Nanobody variants against a Spiroplasma S1 motif domain-containing protein

The target, an S1 motif domain-containing protein from Spiroplasma: MGTIVNITITKIVDFGAFCDAEIDGKIYKGLIHISEIADAYVTNVADYVTVGQQMDGYVISVDESKDQAKLSLKRVSQ

The starting nanobody: QVQLQESGGGLVQAGGSLRLSCAASGRHFSSYLMGWYRQAPGKEREFVATINLRGRTKYADSVKGRFTISRDNAKNTVYLQMNSLKPEDTAVYYCAATAPFDLYSADLRIGEVNYWGQGTQVTVSS

Here is the predicted structure of the unmutated complex.
């Protein structure tokens, strides 16, 4: 929580992007909500990320019971 | 990020109706799973209703058939129409929002909520 991790974009949807996130040696299903992609108003997620793209993601929260994590792109540089 | 503000609470006689509103500030309202929770004195906050990005809804068994959740994405507002109110419905009602992991359900556990409103009091007198 609050760390920067490596992610790989796996799917783009209209409300964000899914990814694989490696957190402390374990792979989580990650979601980057459209509101967390950039400081600008994001109309189209695909303008910012591509499936297969590897990048840094900021860990907002982790749900250990579901192996899920919520991530941010815009908070990586903050 | 989003800020949530509830309104429409108050005192009502049993059998009566109220309509709660939750105004959301911020961008991308239409991309959130929205919901209502409530907390009675001395009890844990409990699920009431949710509505997902596609309009799919889920209700607690205790309110099913009496309460209706709806959303107006043009007004950045979610509503809870509460009919046939009972004294057991007395609680502070909280608006909730989260980033959803799927579009097939409206499931939302309390620990998955990203944003809460401040709450609005609903009191149902017998």
């Amino acid at each position: 929580m609050g760390t920067i991790v490596n992610i790989t974009i796996t799917k783009i949807v209209d409300f964000g992007a899914f990814c694989d996130a490696e957190i402390d040696g374990k792979i989580y299903k990650g979601l980057i909500h459209i509101s967390e992609i950039a400081d600008a108003y994001v109309t189209n997620v695909a303008d910012y990320v591509t499936v297969g793209q590897q990048m840094d993601g900021y860990v907002i929260s982790v749900d250990e019971s579901k192996d899920q994590a919520k991530l941010s792109l815009k908070r990586v540089s903050q | 990020q989003v800020q949530l503000q509830e309104s429409g609470g108050g005192l009502v006689q049993a059998g009566g109706s109220l309509r709660l509103s939750c105004a959301a500030s911020g961008r991308h309202f239409s991309s959130y799973l929205m919901g209502w929770y409530r907390q009675a004195p001395g009890k844990e906050r409990e699920f009431v209703a949710t509505i997902n990005l596609r309009g799919r809804t889920k209700y607690a068994d205790s309110v099913k058939g009496r309460f209706t959740i709806s959303r107006d994405n043009a007004k950045n507002t979610v509503y809870l129409q509460m009919n046939s109110l009972k004294p057991e419905d007395t609680a502070v009602y909280y608006c909730a929002a989260t980033a959803p992991f799927d579009l097939y359900s409206a499931d939302l556990r309390i620990g998955e909520v990203n944003y809460w409103g401040q709450g609005t009091q609903v009191t149902v007198s017998s």

The site spans strands and loops of the target. The strands present L31, H33, D63, Q68 and K70, and the loops add D14, F15, K66 and much of the stretch from I34 to V42. Residues are numbered sequentially along each chain, not by an antibody scheme. Every structure and change in binding described here is computed rather than measured. Each mutant is made from the running best, initially the starting nanobody, and compared with it.

The binder's Y32, in CDR1, rests against target H33 and hydrogen-bonds to target S35. Is Y32Q positive, negative or null for affinity? Negative, by prediction. The mutant cannot be placed reliably on the target, so its contacts are unknown. Glutamine can still form hydrogen bonds, but it has no ring to lay against H33, which may be the loss that matters.

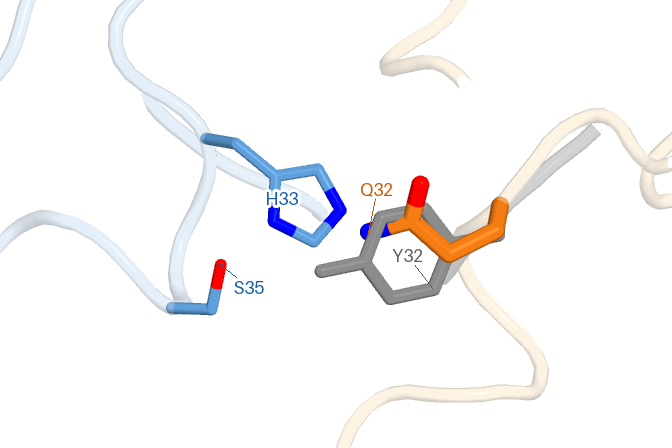
Y32Q beside target H33 and S35, with the old side chain in gray, the new one in orange and target residues in blue. Dashes in these pictures mark polar contacts in a single prediction; the text counts only contacts that most of the models share.

In CDR3, the binder's P100 lies against target F15. Would you expect P100V to loosen the binder's hold? Yes, the modelled hold loosens, and no dependable bound arrangement emerges. Valine is nonpolar and similar in size, so the likely cost is losing proline's ring, which restrains the backbone and fits well against an aromatic face.

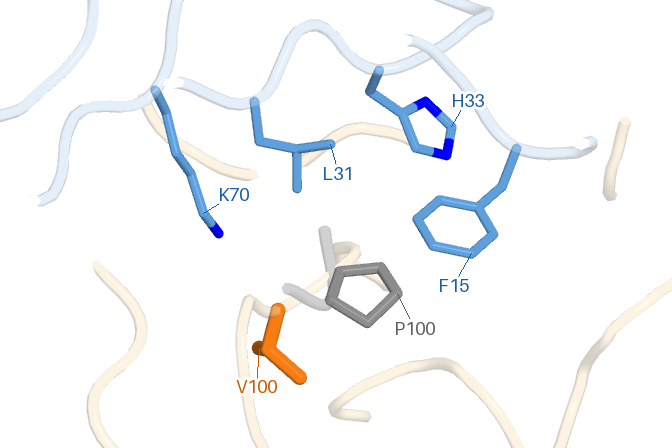
P100V with target F15, L31, H33 and K70.

The binder's E112, in CDR3, forms a salt bridge with target K66 and a backbone hydrogen bond to target K70, but sits near the like charge of target D63. Is there any binding benefit from E112Q? No benefit and no harm are predicted, and E112 stays. Glutamine keeps the backbone bond and hydrogen-bonds to D63, while giving up the salt bridge. The repulsion relieved and the attraction lost probably cancel.

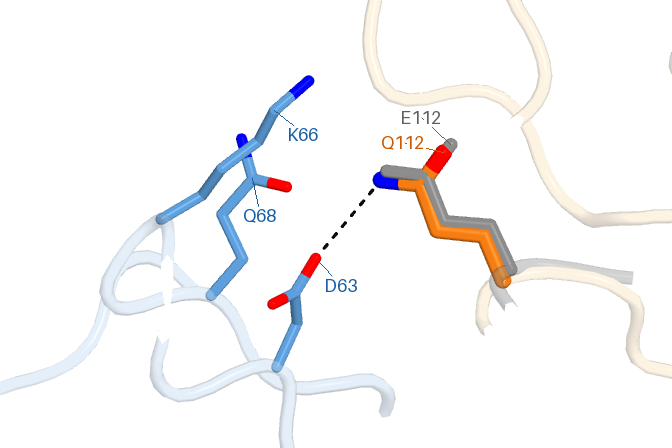
E112Q with target D63, K66 and Q68.

Would Y32N, replacing the CDR1 tyrosine that meets target H33 and S35, compromise the binder's hold? Yes, the hold is predicted to weaken. Where the asparagine would sit is uncertain. Like glutamine, it offers a polar amide in place of a broad ring, and probably covers H33 poorly.

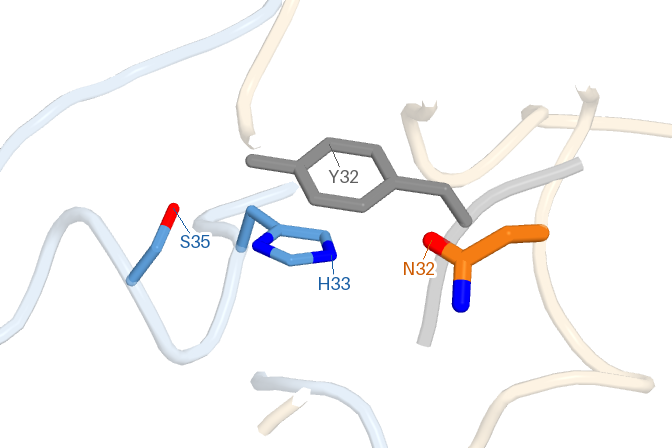
Y32N with target H33 and S35.

The binder's F101, in CDR3, nestles against L31, Q68 and K70 on the target's strands. Suppose F101V were present: would the nanobody become a poorer binder? Yes, a poorer one is expected. The modelled complex is too uncertain to read, but valine is presumably too short to span the leucine and the nonpolar stems of the glutamine and lysine.

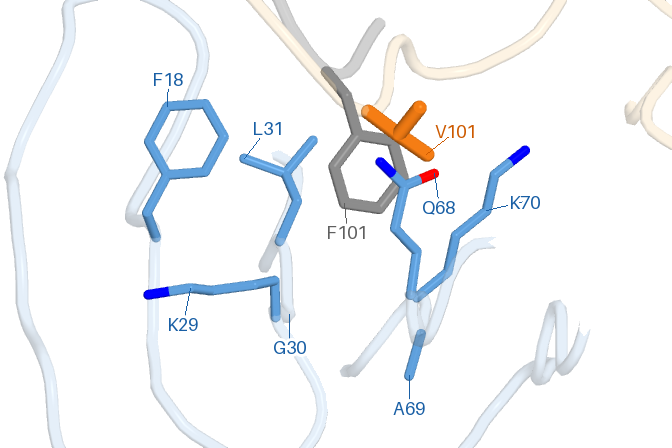
F101V amid target residues including F18, L31, Q68 and K70.

P100M puts methionine in place of the CDR3 proline that touches target F15. Would you rate it positive, negative or null for affinity? The prediction is negative, with no trustworthy placement of the binder. Methionine is hydrophobic but long and flexible, which suggests that nonpolar surface alone cannot stand in for proline's compact shape.

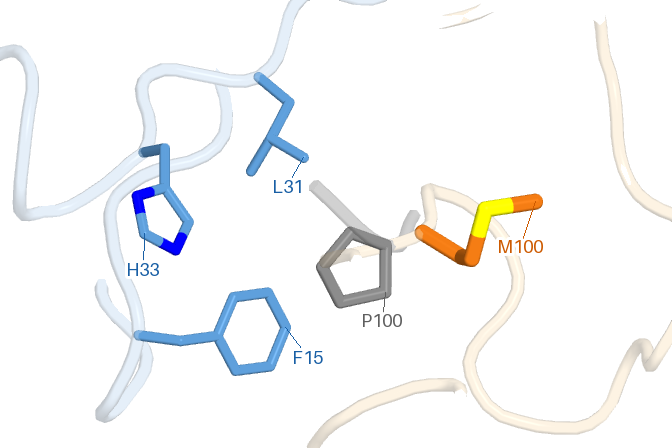
P100M with target F15, L31 and H33.

Y32S puts a small hydroxyl side chain where the binder's tyrosine contacts target H33 and S35. Would you expect the hold to loosen? Yes, it loosens in the prediction, and the new contacts cannot be assigned. Serine holds its hydroxyl close to the backbone and likely leaves the space beside H33 empty.

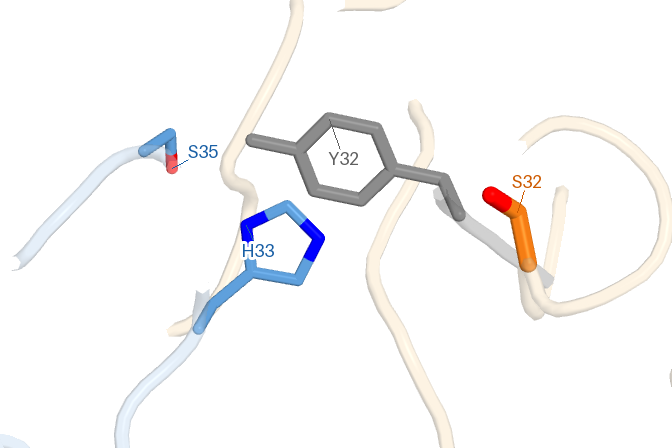
Y32S with target H33 and S35.

Near the end of CDR3, the binder's N114 leans on target K70 and hydrogen-bonds to it. Does N114D bring any binding benefit? Yes, a large predicted benefit, and this mutant becomes the running best. Aspartate stays against K70 and now forms a salt bridge with it. Because the two side chains are nearly the same shape, the gain probably comes from adding a complementary charge without disturbing the fit.

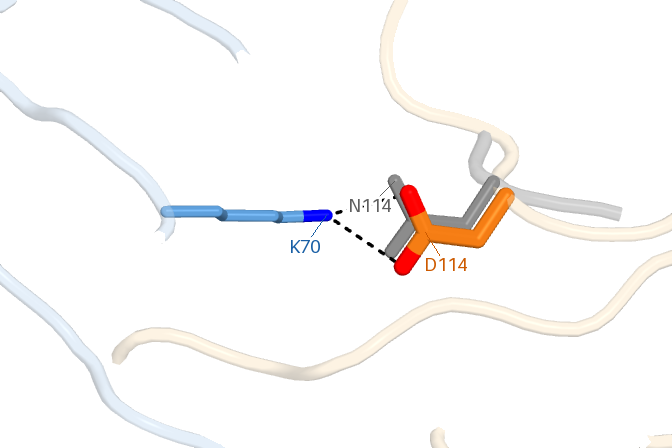
N114D with target K70.

In the running best, S31 of CDR1 touches target F15 and makes a backbone hydrogen bond to target H33. Would S31I compromise the hold? Yes, severely, according to the prediction, which finds no convincing way to seat the binder. A bulkier, branched side chain may crowd F15 and pull the backbone away from H33.

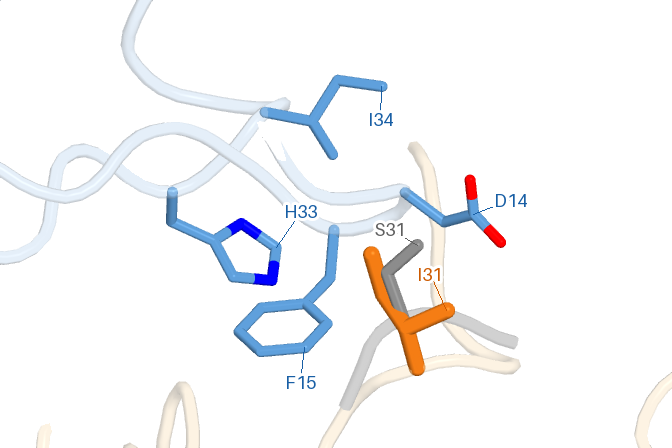
S31I with target D14, F15, H33 and I34.

Suppose P100Y were present, with an aromatic ring replacing the binder's proline against target F15. Would this be a poorer binder? Yes, a far poorer one is predicted. Its bound geometry is unresolved. Any stacking that tyrosine could offer F15 is probably outweighed by its bulk and by lost restraint on CDR3.

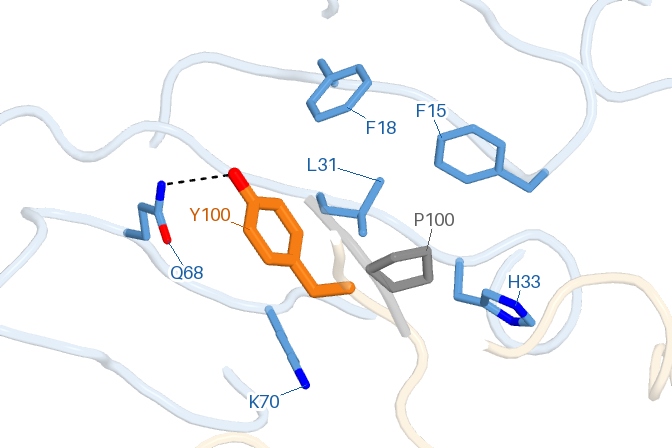
P100Y amid target residues including F15, F18, L31 and H33.

The binder's D107 lies in CDR3 but has no consistent contact with the target. Is D107N positive, negative or null for affinity? Null, as computed, so the edit is not kept. Asparagine finds no lasting partner either, and a charge that pairs with nothing on the target seems to matter little.

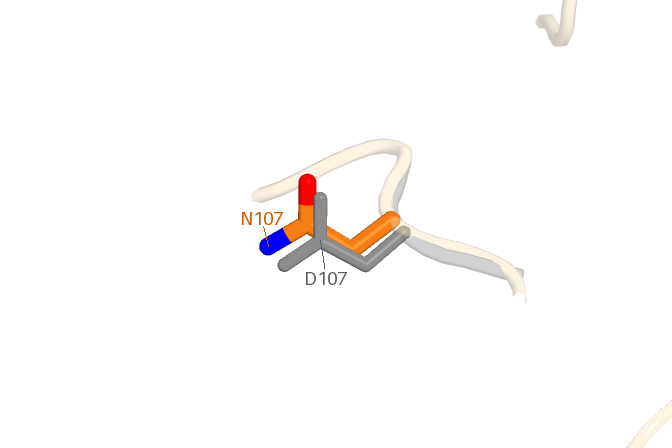
D107N, with no target residue near enough to be drawn.

The binder's A99, in CDR3, touches target H33 and K70 and makes a backbone hydrogen bond to K70. Would you expect A99W to loosen the hold? No, the modelled hold is about unchanged, and alanine stays. Tryptophan spreads over target L31, I32, H33, E36, I60 and K70, but the backbone bond disappears. The wider contact may only just repay that loss.

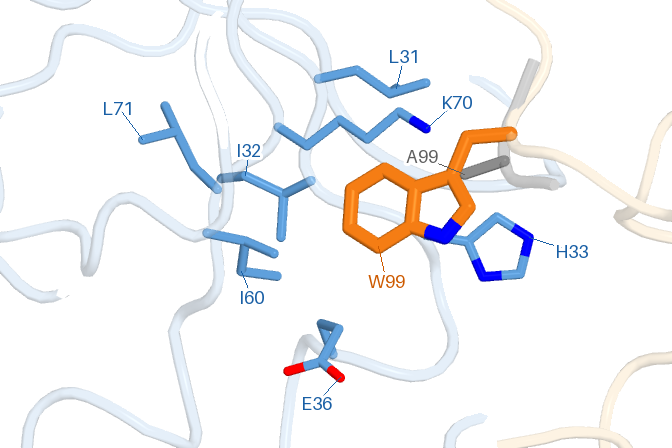
A99W amid target residues including L31, I32, H33, E36, I60 and K70.

Is there any binding benefit from P100R, which swaps the CDR3 proline beside target F15 for arginine? None; it is predicted to be a serious liability. No reliable structure shows why, but a long, charged chain seems ill suited to a spot that a small, rigid, nonpolar ring fills.

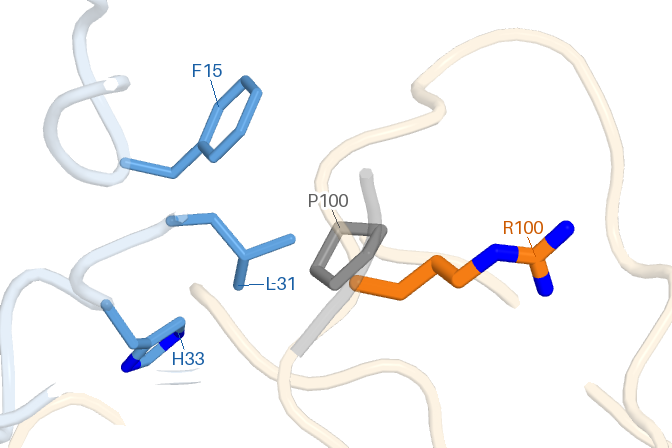
P100R with target F15, L31 and H33.

The binder's H28, in CDR1, lies against target I34 and Y41 and hydrogen-bonds to the backbone of target V42. Would H28T compromise the hold? Yes, a weaker hold is expected. Threonine touches target I34 and S35 but loses both Y41 and the bond to V42. It appears too short to reach across this loop as histidine does.

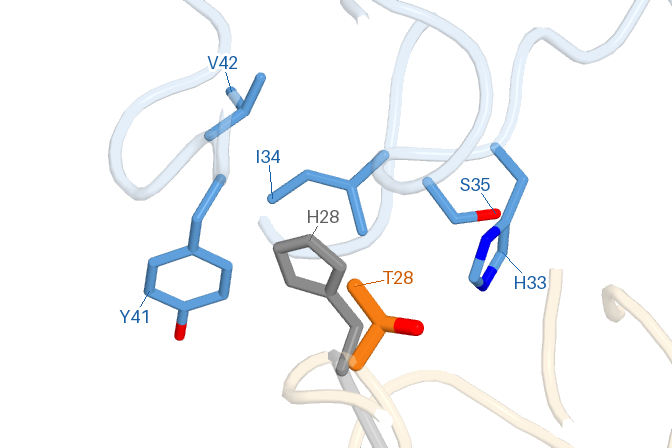
H28T with target H33, I34, S35, Y41 and V42.

The binder's Y32 still rests on target H33 and hydrogen-bonds to target S35. With Y32F present, would the nanobody become a poorer binder? No, it is predicted to be a better one, and Y32F joins N114D in the running best. Phenylalanine keeps the contact with H33 and drops the bond to S35. Set beside glutamine, asparagine and serine, this suggests that the ring is what counts. Tyrosine's hydroxyl may cost more to strip of water than its hydrogen bond returns.

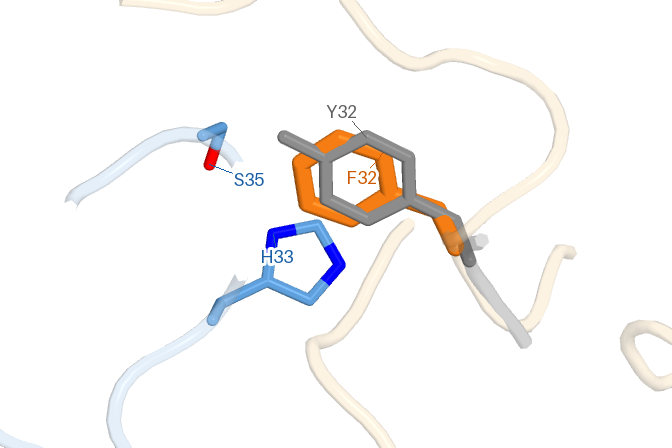
Y32F with target H33 and S35.

With F32 now next to it, the binder's S31 still touches target F15 and bonds through its backbone to target H33. In this setting, is S31I positive, negative or null for affinity? Strongly negative, the prediction says, and the binder's position is again in doubt. The penalty appears with either neighbour, which fits the idea that position 31 has little room.

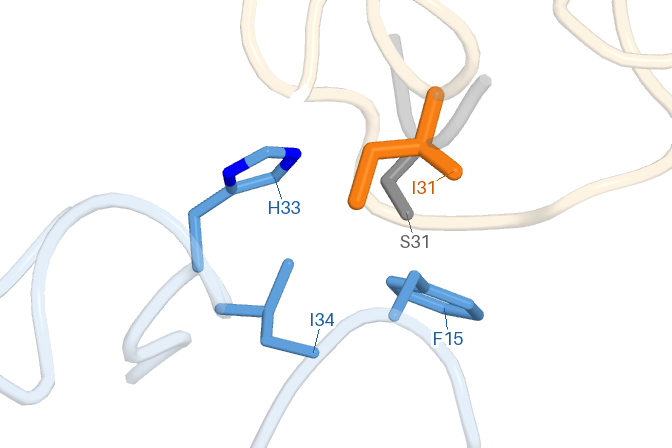
S31I with target F15, H33 and I34.

The binder's L103, in CDR3, sits against target F15. Would you expect L103E to loosen the hold? No, the predicted hold tightens, and the edit is carried forward. Glutamate only grazes F15, while over in CDR1 the binder's H28 regains its hydrogen bond to the backbone of target V42. The contacts at position 103 do not explain the gain, and the link to that distant bond is unclear.

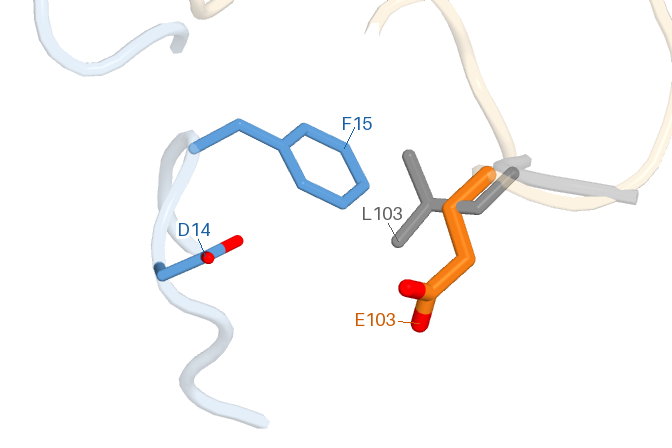
L103E with target D14 and F15.

The best design overall is Y32F+L103E+N114D, which has a confidently modelled interface and is predicted to bind far better than the start.

Its sequence: QVQLQESGGGLVQAGGSLRLSCAASGRHFSSFLMGWYRQAPGKEREFVATINLRGRTKYADSVKGRFTISRDNAKNTVYLQMNSLKPEDTAVYYCAATAPFDEYSADLRIGEVDYWGQGTQVTVSS

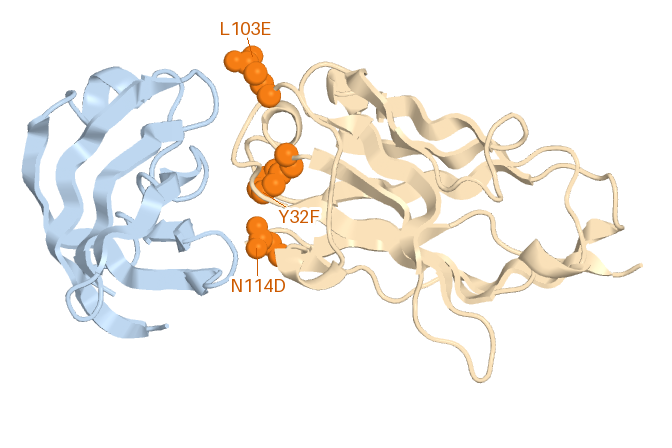
The whole final complex, with the target in pale blue, the binder in pale orange and the side chains that differ from the start as orange spheres.

The predictions favor a binder whose CDR3 gathers around target K70. An aspartate at binder position 114 pairs with that lysine and gives the largest computed gain, alongside hydrogen bonds from T98 and the backbone of A99, and a large aromatic side chain at 101 lying across the strands. Target H33 is best met by a ring at binder position 32, with phenylalanine ahead of tyrosine. Around target F15, the predictions favor a small serine at binder position 31 and proline at 100, while 103 does better as glutamate than as leucine. Histidine at binder position 28 suits the target loop bearing Y41 and V42. Salt bridges from binder R54 to target D14 and from binder R109 to target D63 persist, though no mutant tests them.

On the binder, the predictions argue against trading the ring at 32 for a smaller polar group, shrinking 28 to threonine or 101 to valine, placing isoleucine at 31, or replacing P100, whether with an aliphatic, aromatic or positively charged side chain. Neutralizing 107 or 112, or enlarging 99 to tryptophan, is expected to make little difference.